Side-chain swaps in a minibinder against Hydrogenibacillus alkaline-shock protein

The target was the alkaline-shock protein from Hydrogenibacillus.

Target sequence: MDTPDGVIRVAPEAIARLAGYAAGEVYGVVGFAPRGRIKDEVSERLGRRTYRRGIDVSVEDGGLRVTLYLVVRYGTKISEVAMNVQARIRHQLREALWVGEVRVDVFVEGVR

Starting binder: MPTVDELADRVARLRQRVSVARSEVRAGGSSPELIRELERILRELEELARSIRRAQAAGGPDPQNLAVLLLLAKALAKVVRQLLARARSR

The two are predicted to dock like this:
Amino acid sequence: MDTPDGVIRVAPEAIARLAGYAAGEVYGVVGFAPRGRIKDEVSERLGRRTYRRGIDVSVEDGGLRVTLYLVVRYGTKISEVAMNVQARIRHQLREALWVGEVRVDVFVEGVR
Amino acid sequence: MPTVDELADRVARLRQRVSVARSEVRAGGSSPELIRELERILRELEELARSIRRAQAAGGPDPQNLAVLLLLAKALAKVVRQLLARARSR
Repeated sequence: MDTPDGVIRVAPEAIARLAGYAAGEVYGVVGFAPRGRIKDEVSERLGRRTYRRGIDVSVEDGGLRVTLYLVVRYGTKISEVAMNVQARIRHQLREALWVGEVRVDVFVEGVR
Repeated sequence: MPTVDELADRVARLRQRVSVARSEVRAGGSSPELIRELERILRELEELARSIRRAQAAGGPDPQNLAVLLLLAKALAKVVRQLLARARSR
């Protein structure tokens, strides 16, 4: 994260915030549906955390995995929105974090 | 034993130093002072990676956070090694 004030206490939370910002810039994204919200308390007891509602960050096969649960705008092509979100997040995270492998999974949980 | 927050702060501070050094190398810098800073950053990143692995082995909370921090530390170290190679070749 290139925040000039240097207040980045937990890098995984910064990754989720960046991913959320990037997704919100894509036409057709109207919000996030926290699929893992019901499981937040169980996840914390197991040492896992959802860093932003509807955005999970983890490590898989030596690379970064980001999973988003979106609400998309009624009347948009859901597959195009998902593809644009994947591309936008992958680009932003590679630019910001200098990691080589970034996998982005998008699930559409709702339409409005 | 350092907390996840302390380890994340170390990653963030080292990332800032890498960012500054990267800008200097990209601008053509190759001074002995720049090379020494890159070497210091690399040593600190390797120490940080060891600290994160120790925290993982100790079974502390937030194992996914530790895995992400280790990935970031390794990615930064790779960048620093590339910057060192570039600066030393000048």

All structures and shifts in binding were computed, and none was checked by experiment.

The first design carried L69K, in binder helix 3, where leucine had rested against the target's Ala11 and Pro12. Predicted affinity was essentially unchanged, and the starting binder remained the baseline. Lysine only grazed target Val10, but new contacts elsewhere, with target Val7, Val10 and Ser58, may have compensated.

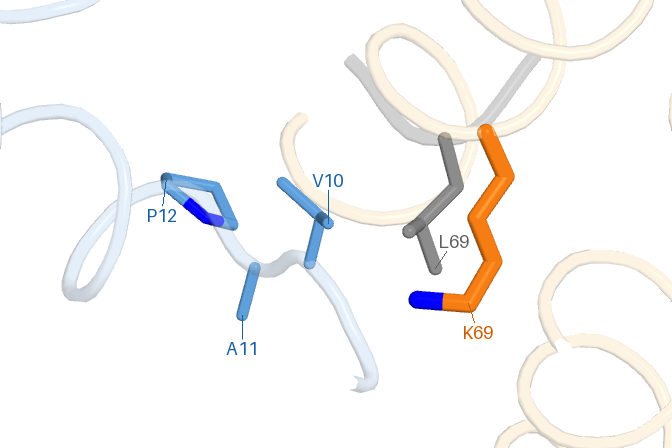
L69K beside target Val10, Ala11 and Pro12, with the old side chain gray, the new one orange and the target blue. Dashes in these pictures mark polar contacts in a single prediction; the text follows the consensus of the predictions, so the two can differ.

Next, D62H was paired with A67W. The binder's loop residue Asp62 had brushed target Arg49, and Ala67 in helix 3 had sat against target Val59. This was a poorer predicted binder. It could not be placed reliably on the target, so neither swap could be singled out.

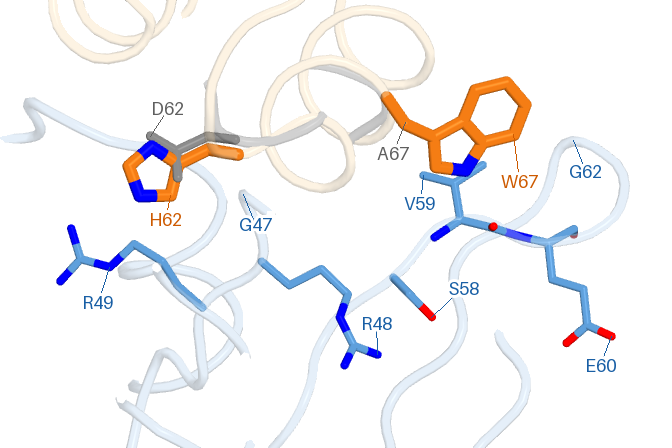
A67W and D62H overlaid on the earlier pose, near target Arg49 and Val59.

R15I replaced a helix 1 arginine that hydrogen-bonded to the backbone of target Ala96. Predicted affinity fell. No dependable binding geometry emerged, but an isoleucine side chain cannot donate that bond, a plausible cause.

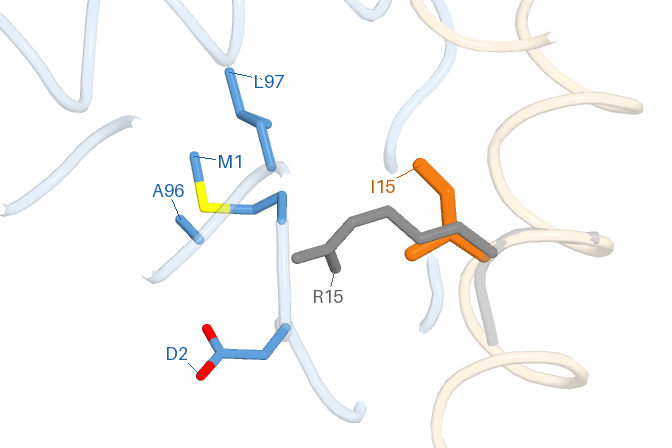
R15I overlaid on the earlier pose, near target Ala96 and Leu97.

Q64N shortened a helix 3 glutamine that had only skimmed target Ser58. The swap was predicted to stabilize the complex and entered the baseline. Asn64 lay against Ser58 and hydrogen-bonded to the backbone of target Val57, suggesting that the shorter chain put its amide at a suitable distance from the strand.

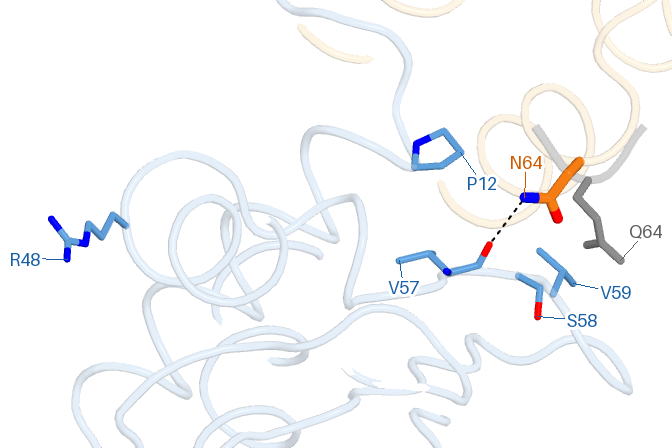
Q64N beside target Val57, Ser58 and Val59.

N64K then exchanged that asparagine, with its bond to target Val57, for lysine. The design was expected to be a weaker binder. Lys64 kept the Ser58 contact and formed a salt bridge with target Asp56, but lacked the backbone bond. Salt bridges open to water often repay little, which may have applied here.

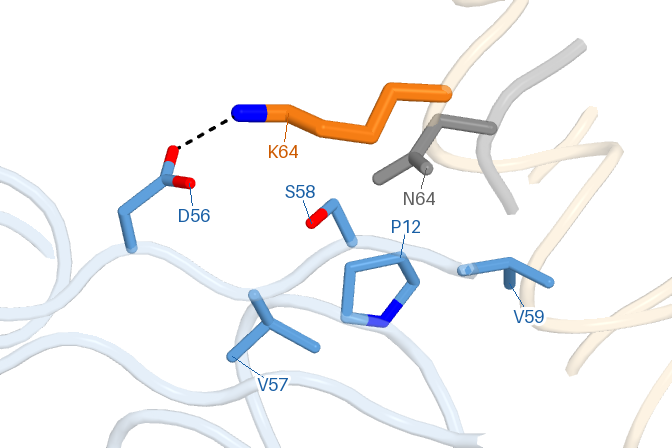
N64K beside target Asp56, Val57 and Ser58.

L72M and V79A came together in helix 3, where Leu72 had touched target Leu97 and Val79 had touched target Trp98. Predicted affinity fell sharply. There was no trustworthy model of the complex, though disturbing two hydrophobic contacts at once may have been the cost.

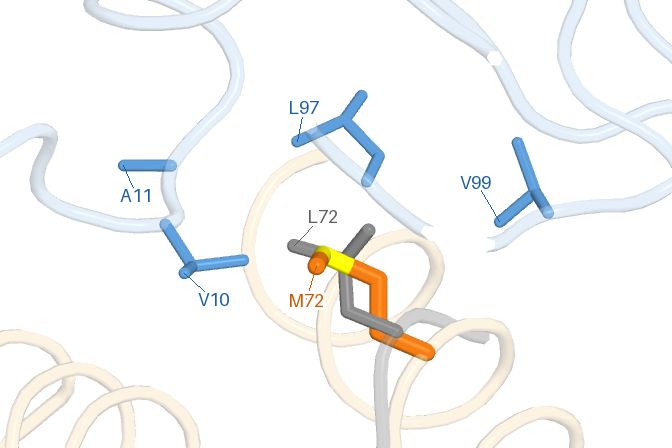
L72M near target Val10, Leu97 and Val99.

D9F put an aromatic ring on helix 1, where aspartate had made no lasting target contact. Predicted binding stayed about level, and the swap was not kept. Phe9 reached target Ile8, apparently adding too little to matter.

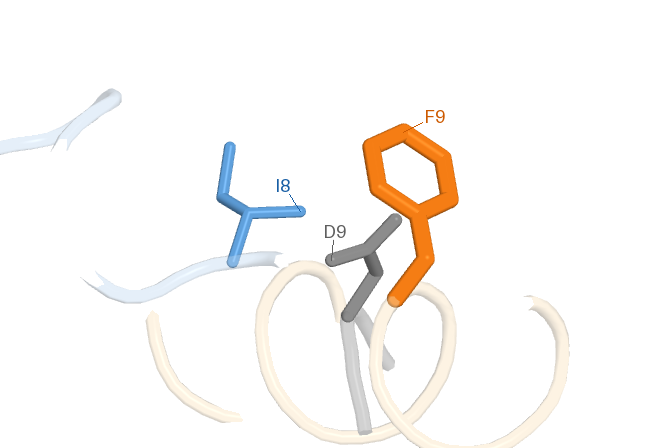
D9F beside target Ile8.

L76M altered a helix 3 leucine that leaned on target Trp98. Predicted affinity rose, making this the baseline. Methionine touched the same residue, so the contacts did not explain the gain, though an unbranched chain may have accommodated the ring more easily.

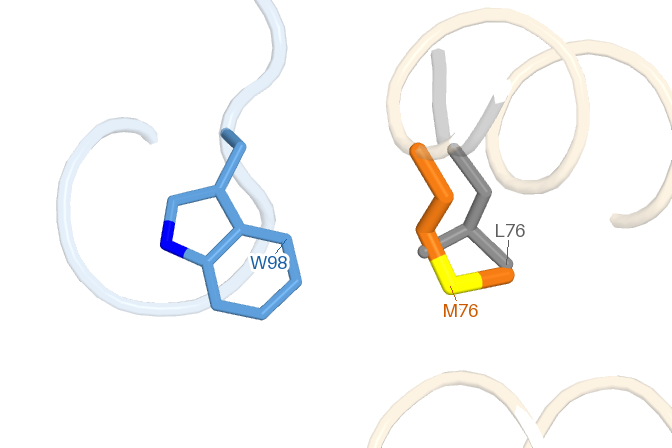
L76M beside target Trp98.

L69R replaced the binder leucine lying against target Ala11. It was predicted to destabilize the complex severely, and no reliable placement was found. Charge alone seemed an unlikely explanation, since lysine had been tolerated in the starting binder. Arginine's larger head may have been harder to fit.

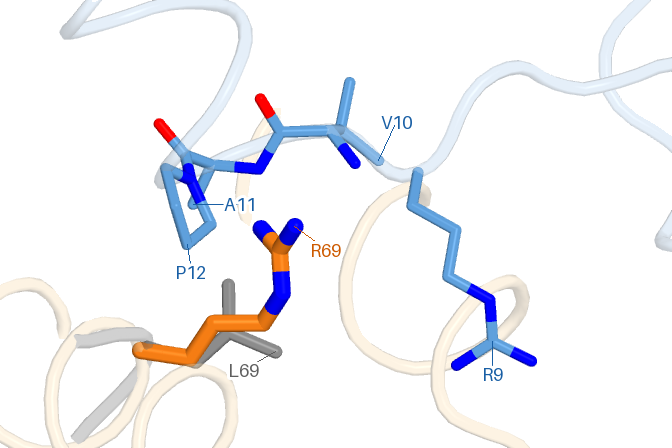
L69R overlaid on the earlier pose, near target Arg9, Val10 and Ala11.

With N64I, a hydrophobic side chain replaced the binder asparagine that engaged target Val57 and Ser58. The result was a poorer predicted binder. Ile64 instead met target Glu44, Gly47, Arg48 and Arg49, a largely charged patch that probably offered little in return for the lost hydrogen bond.

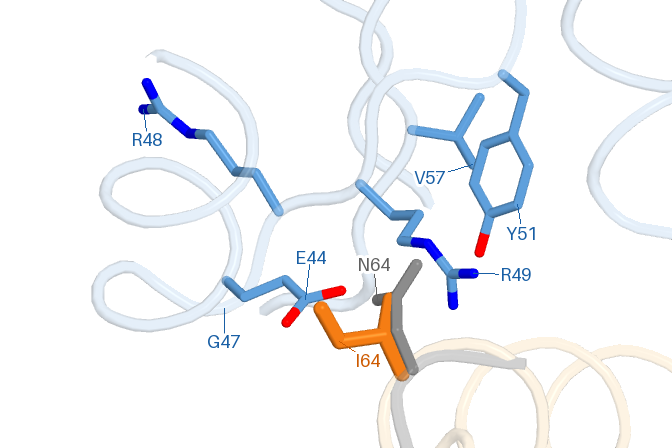
N64I near target Glu44, Arg48 and Arg49, with the old binder overlaid on the new pose.

N64R changed the same asparagine, still bonded to target Val57 in the baseline. Predicted affinity dropped. Like lysine, arginine paired with target Asp56 and gave up the backbone bond, again suggesting an unfavorable trade, even though binder Arg15 gained packing against target Ala96.

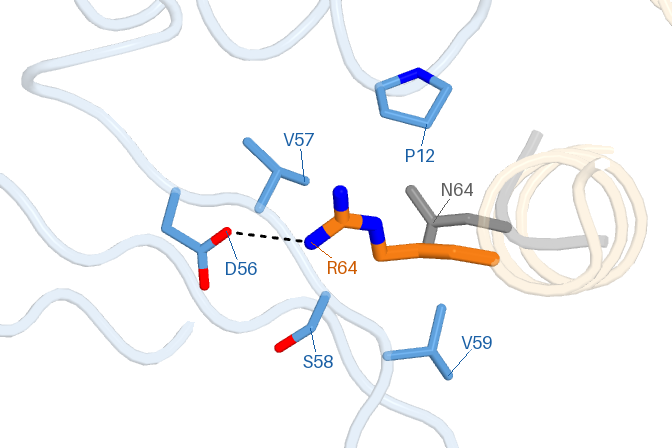
N64R beside target Asp56 and Val57.

L72I moved the branch point of the binder side chain touching target Leu97. This design was expected to bind more weakly. Ile72 kept Leu97 and added target Val10, while binder Val11 also reached Val10 and binder Asn64 bonded to target Tyr51. These additions did not explain the decline; branching close to the backbone may have suited the helix less well.

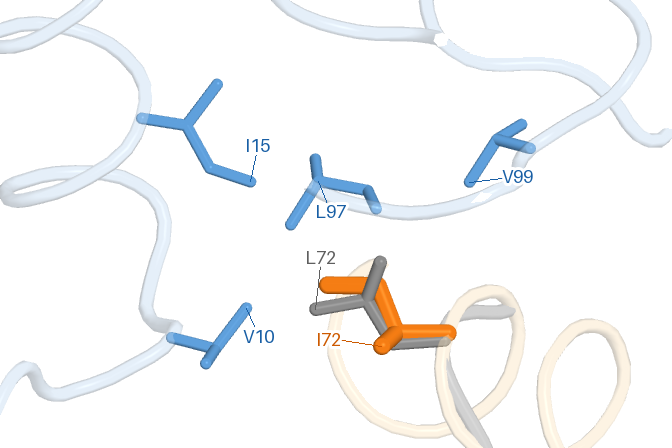
L72I near target Val10 and Leu97, with the old binder overlaid on the new pose.

M76A trimmed the binder methionine on target Trp98 to a methyl group. It gave a better predicted binder and was carried forward. Ala76 still touched Trp98, binder Arg15 gained packing and a backbone hydrogen bond with target Leu97, and binder Leu69 reached target Val10. The progression from leucine through methionine to alanine suggested that less obstruction beside the ring let the binder settle more snugly.

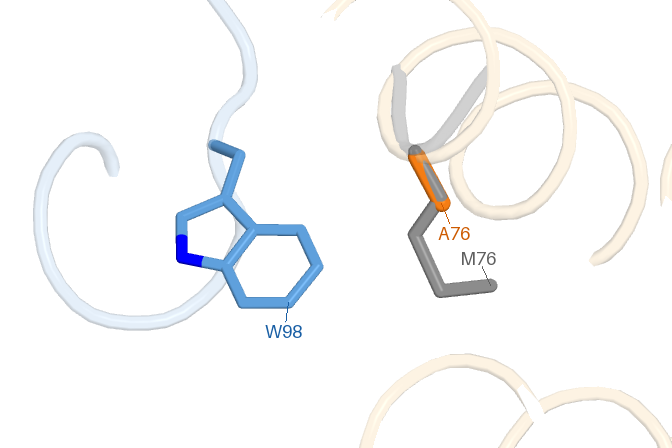
M76A beside target Trp98, with the old binder overlaid on the new pose.

E46Q was combined with L69Q. Glu46 in binder helix 2 had no persistent target contact, while Leu69 now rested on target Val10. Predicted affinity rose, and both swaps joined the baseline. Gln69 hydrogen-bonded to the Val10 backbone, and binder Asp5 and Ala8 engaged target Arg9, Asp5 through a salt bridge. Gln46 stayed out of the interface, making Gln69 the likelier contributor, although neither swap was tested alone.

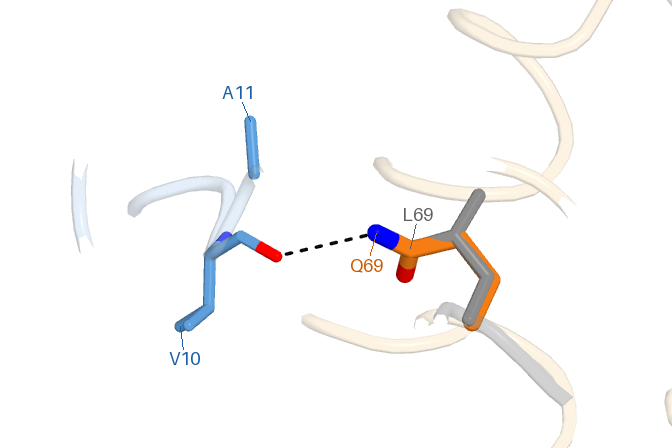
L69Q beside target Val10 and Ala11.

Q69V and A75M followed in helix 3, where Gln69 had bonded to target Val10 and Ala75 had nestled against target Trp98 and Val99. The pair was predicted to destabilize the complex greatly. The binder shifted: Val69 had no steady partner, and Met75 retained only Val99. Binder Asp5 and Ala8 lost their packing on target Arg9, though binder Ser19 reached Trp98. The missing bond, the added bulk or both could have been responsible.

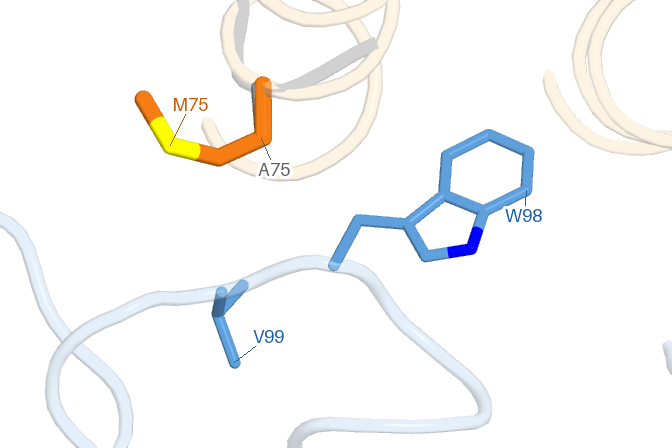
A75M near target Trp98 and Val99, with the old binder overlaid on the new pose.

Another design joined N64K with L71Y. In helix 3, Asn64 had bonded to target Val57, and Leu71 had sat among target Val59, Gly63, Leu64 and Val99. It was a much poorer predicted binder. Here Lys64 managed both the Val57 bond and the Asp56 salt bridge, and Tyr71 bonded to the backbone of target Glu101. However, binder Arg22, Val68 and Ala75 lost their respective contacts with target Trp98, Val59 and Val99. The larger ring may have propped the surfaces apart, but its effect was not isolated.

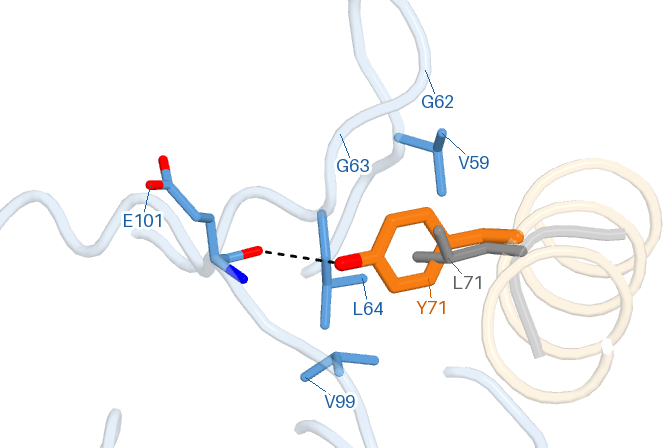
L71Y among target Val59, Leu64, Val99 and Glu101.

N64W put an indole in place of the binder amide bonded to target Val57. Predicted affinity fell steeply. Trp64 spread across target Pro12, Val57, Ser58 and Val59 without the backbone bond, so broader coverage was apparently no substitute for a compact polar fit.

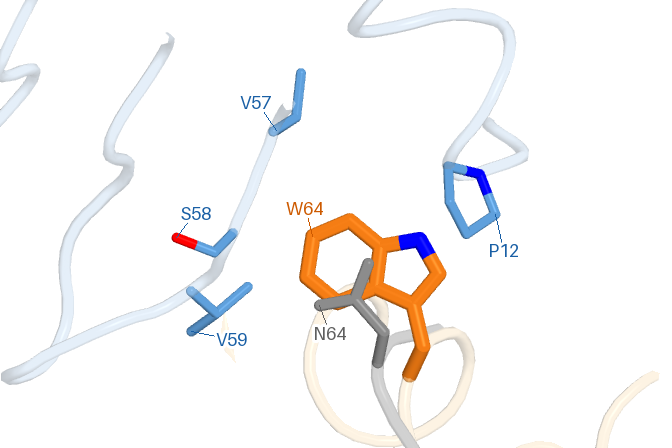
N64W beside target Pro12, Val57, Ser58 and Val59.

R22Q and N65E changed helices 1 and 3, where Arg22 had lain against target Trp98 and Asn65 against target Pro12. A weaker binder was expected from this pair. Glu65 kept Pro12 and formed a salt bridge with target Arg9, but binder Asp5 lost its packing there, and Gln22 hardly reached Trp98. The new charge pair may have been outweighed by those losses.

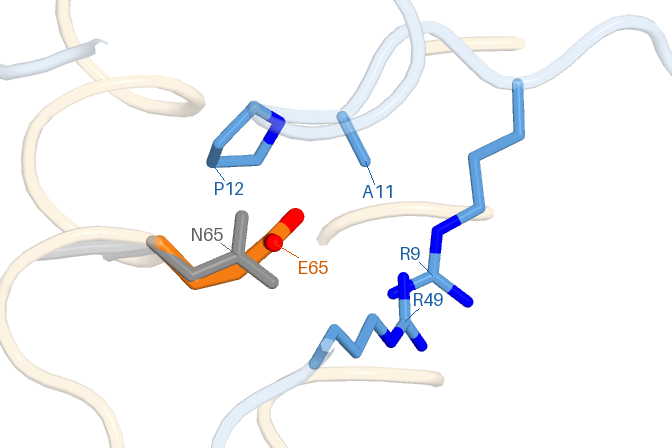
N65E near target Arg9 and Pro12, with the old binder overlaid on the new pose.

A75V enlarged the binder alanine next to target Trp98 and Val99. The swap was predicted to destabilize the complex. Valine kept both contacts, but binder Arg15 lost its bond to the target Ala96 backbone, perhaps because the extra bulk altered the spacing nearby.

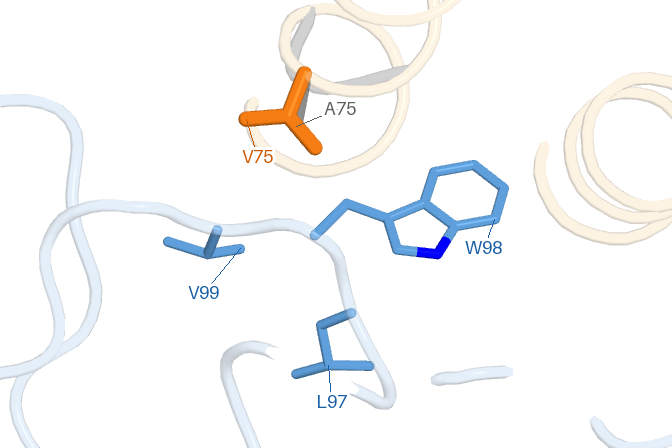
A75V near target Leu97, Trp98 and Val99, with the old binder overlaid on the new pose.

The best design overall carried E46Q, Q64N, L69Q and L76A relative to the start. It was a far better predicted binder, with a confidently modelled interface.

Final binder: MPTVDELADRVARLRQRVSVARSEVRAGGSSPELIRELERILRELQELARSIRRAQAAGGPDPNNLAVQLLLAKAAAKVVRQLLARARSR

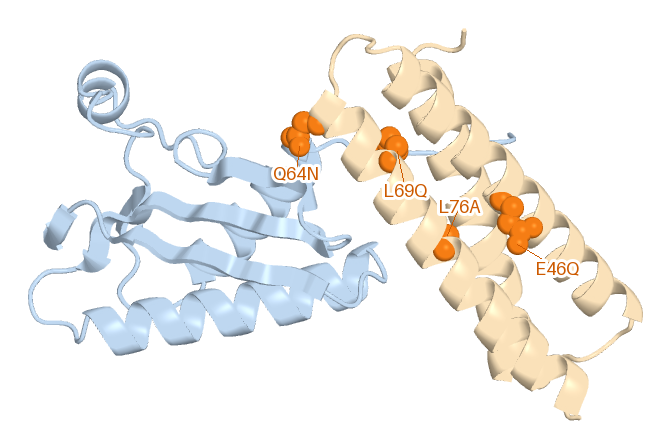
The final complex, with the target pale blue, the binder pale orange and side chains differing from the start as orange spheres.

For this target, the predictions favored a hydrophobic face on helix 3 supported by hydrogen bonds to the target backbone. Binder Ala67, Val68, Leu71 and Leu72 covered the surface around target Val59, Leu97 and Val99, while binder Val18, Arg22, Ala75, Ala76 and Val79 surrounded target Trp98. Alanine was the preferred residue among those tried at 75 and 76. The favored polar side chains were Asn64 for target Val57, Gln69 for target Val10, and Arg15 for target Ala96 and Leu97, with binder Asp5 and Asp9 pairing with target Arg9.

The predictions argued against long positive or hydrophobic residues at binder position 64, arginine at 69, isoleucine at 15 or 72, and extra bulk at 75. Aromatics at 67 and 71 also fared poorly, though only paired swaps tested them. Compact side chains that preserved the backbone bonds generally did better than larger ones that added contacts.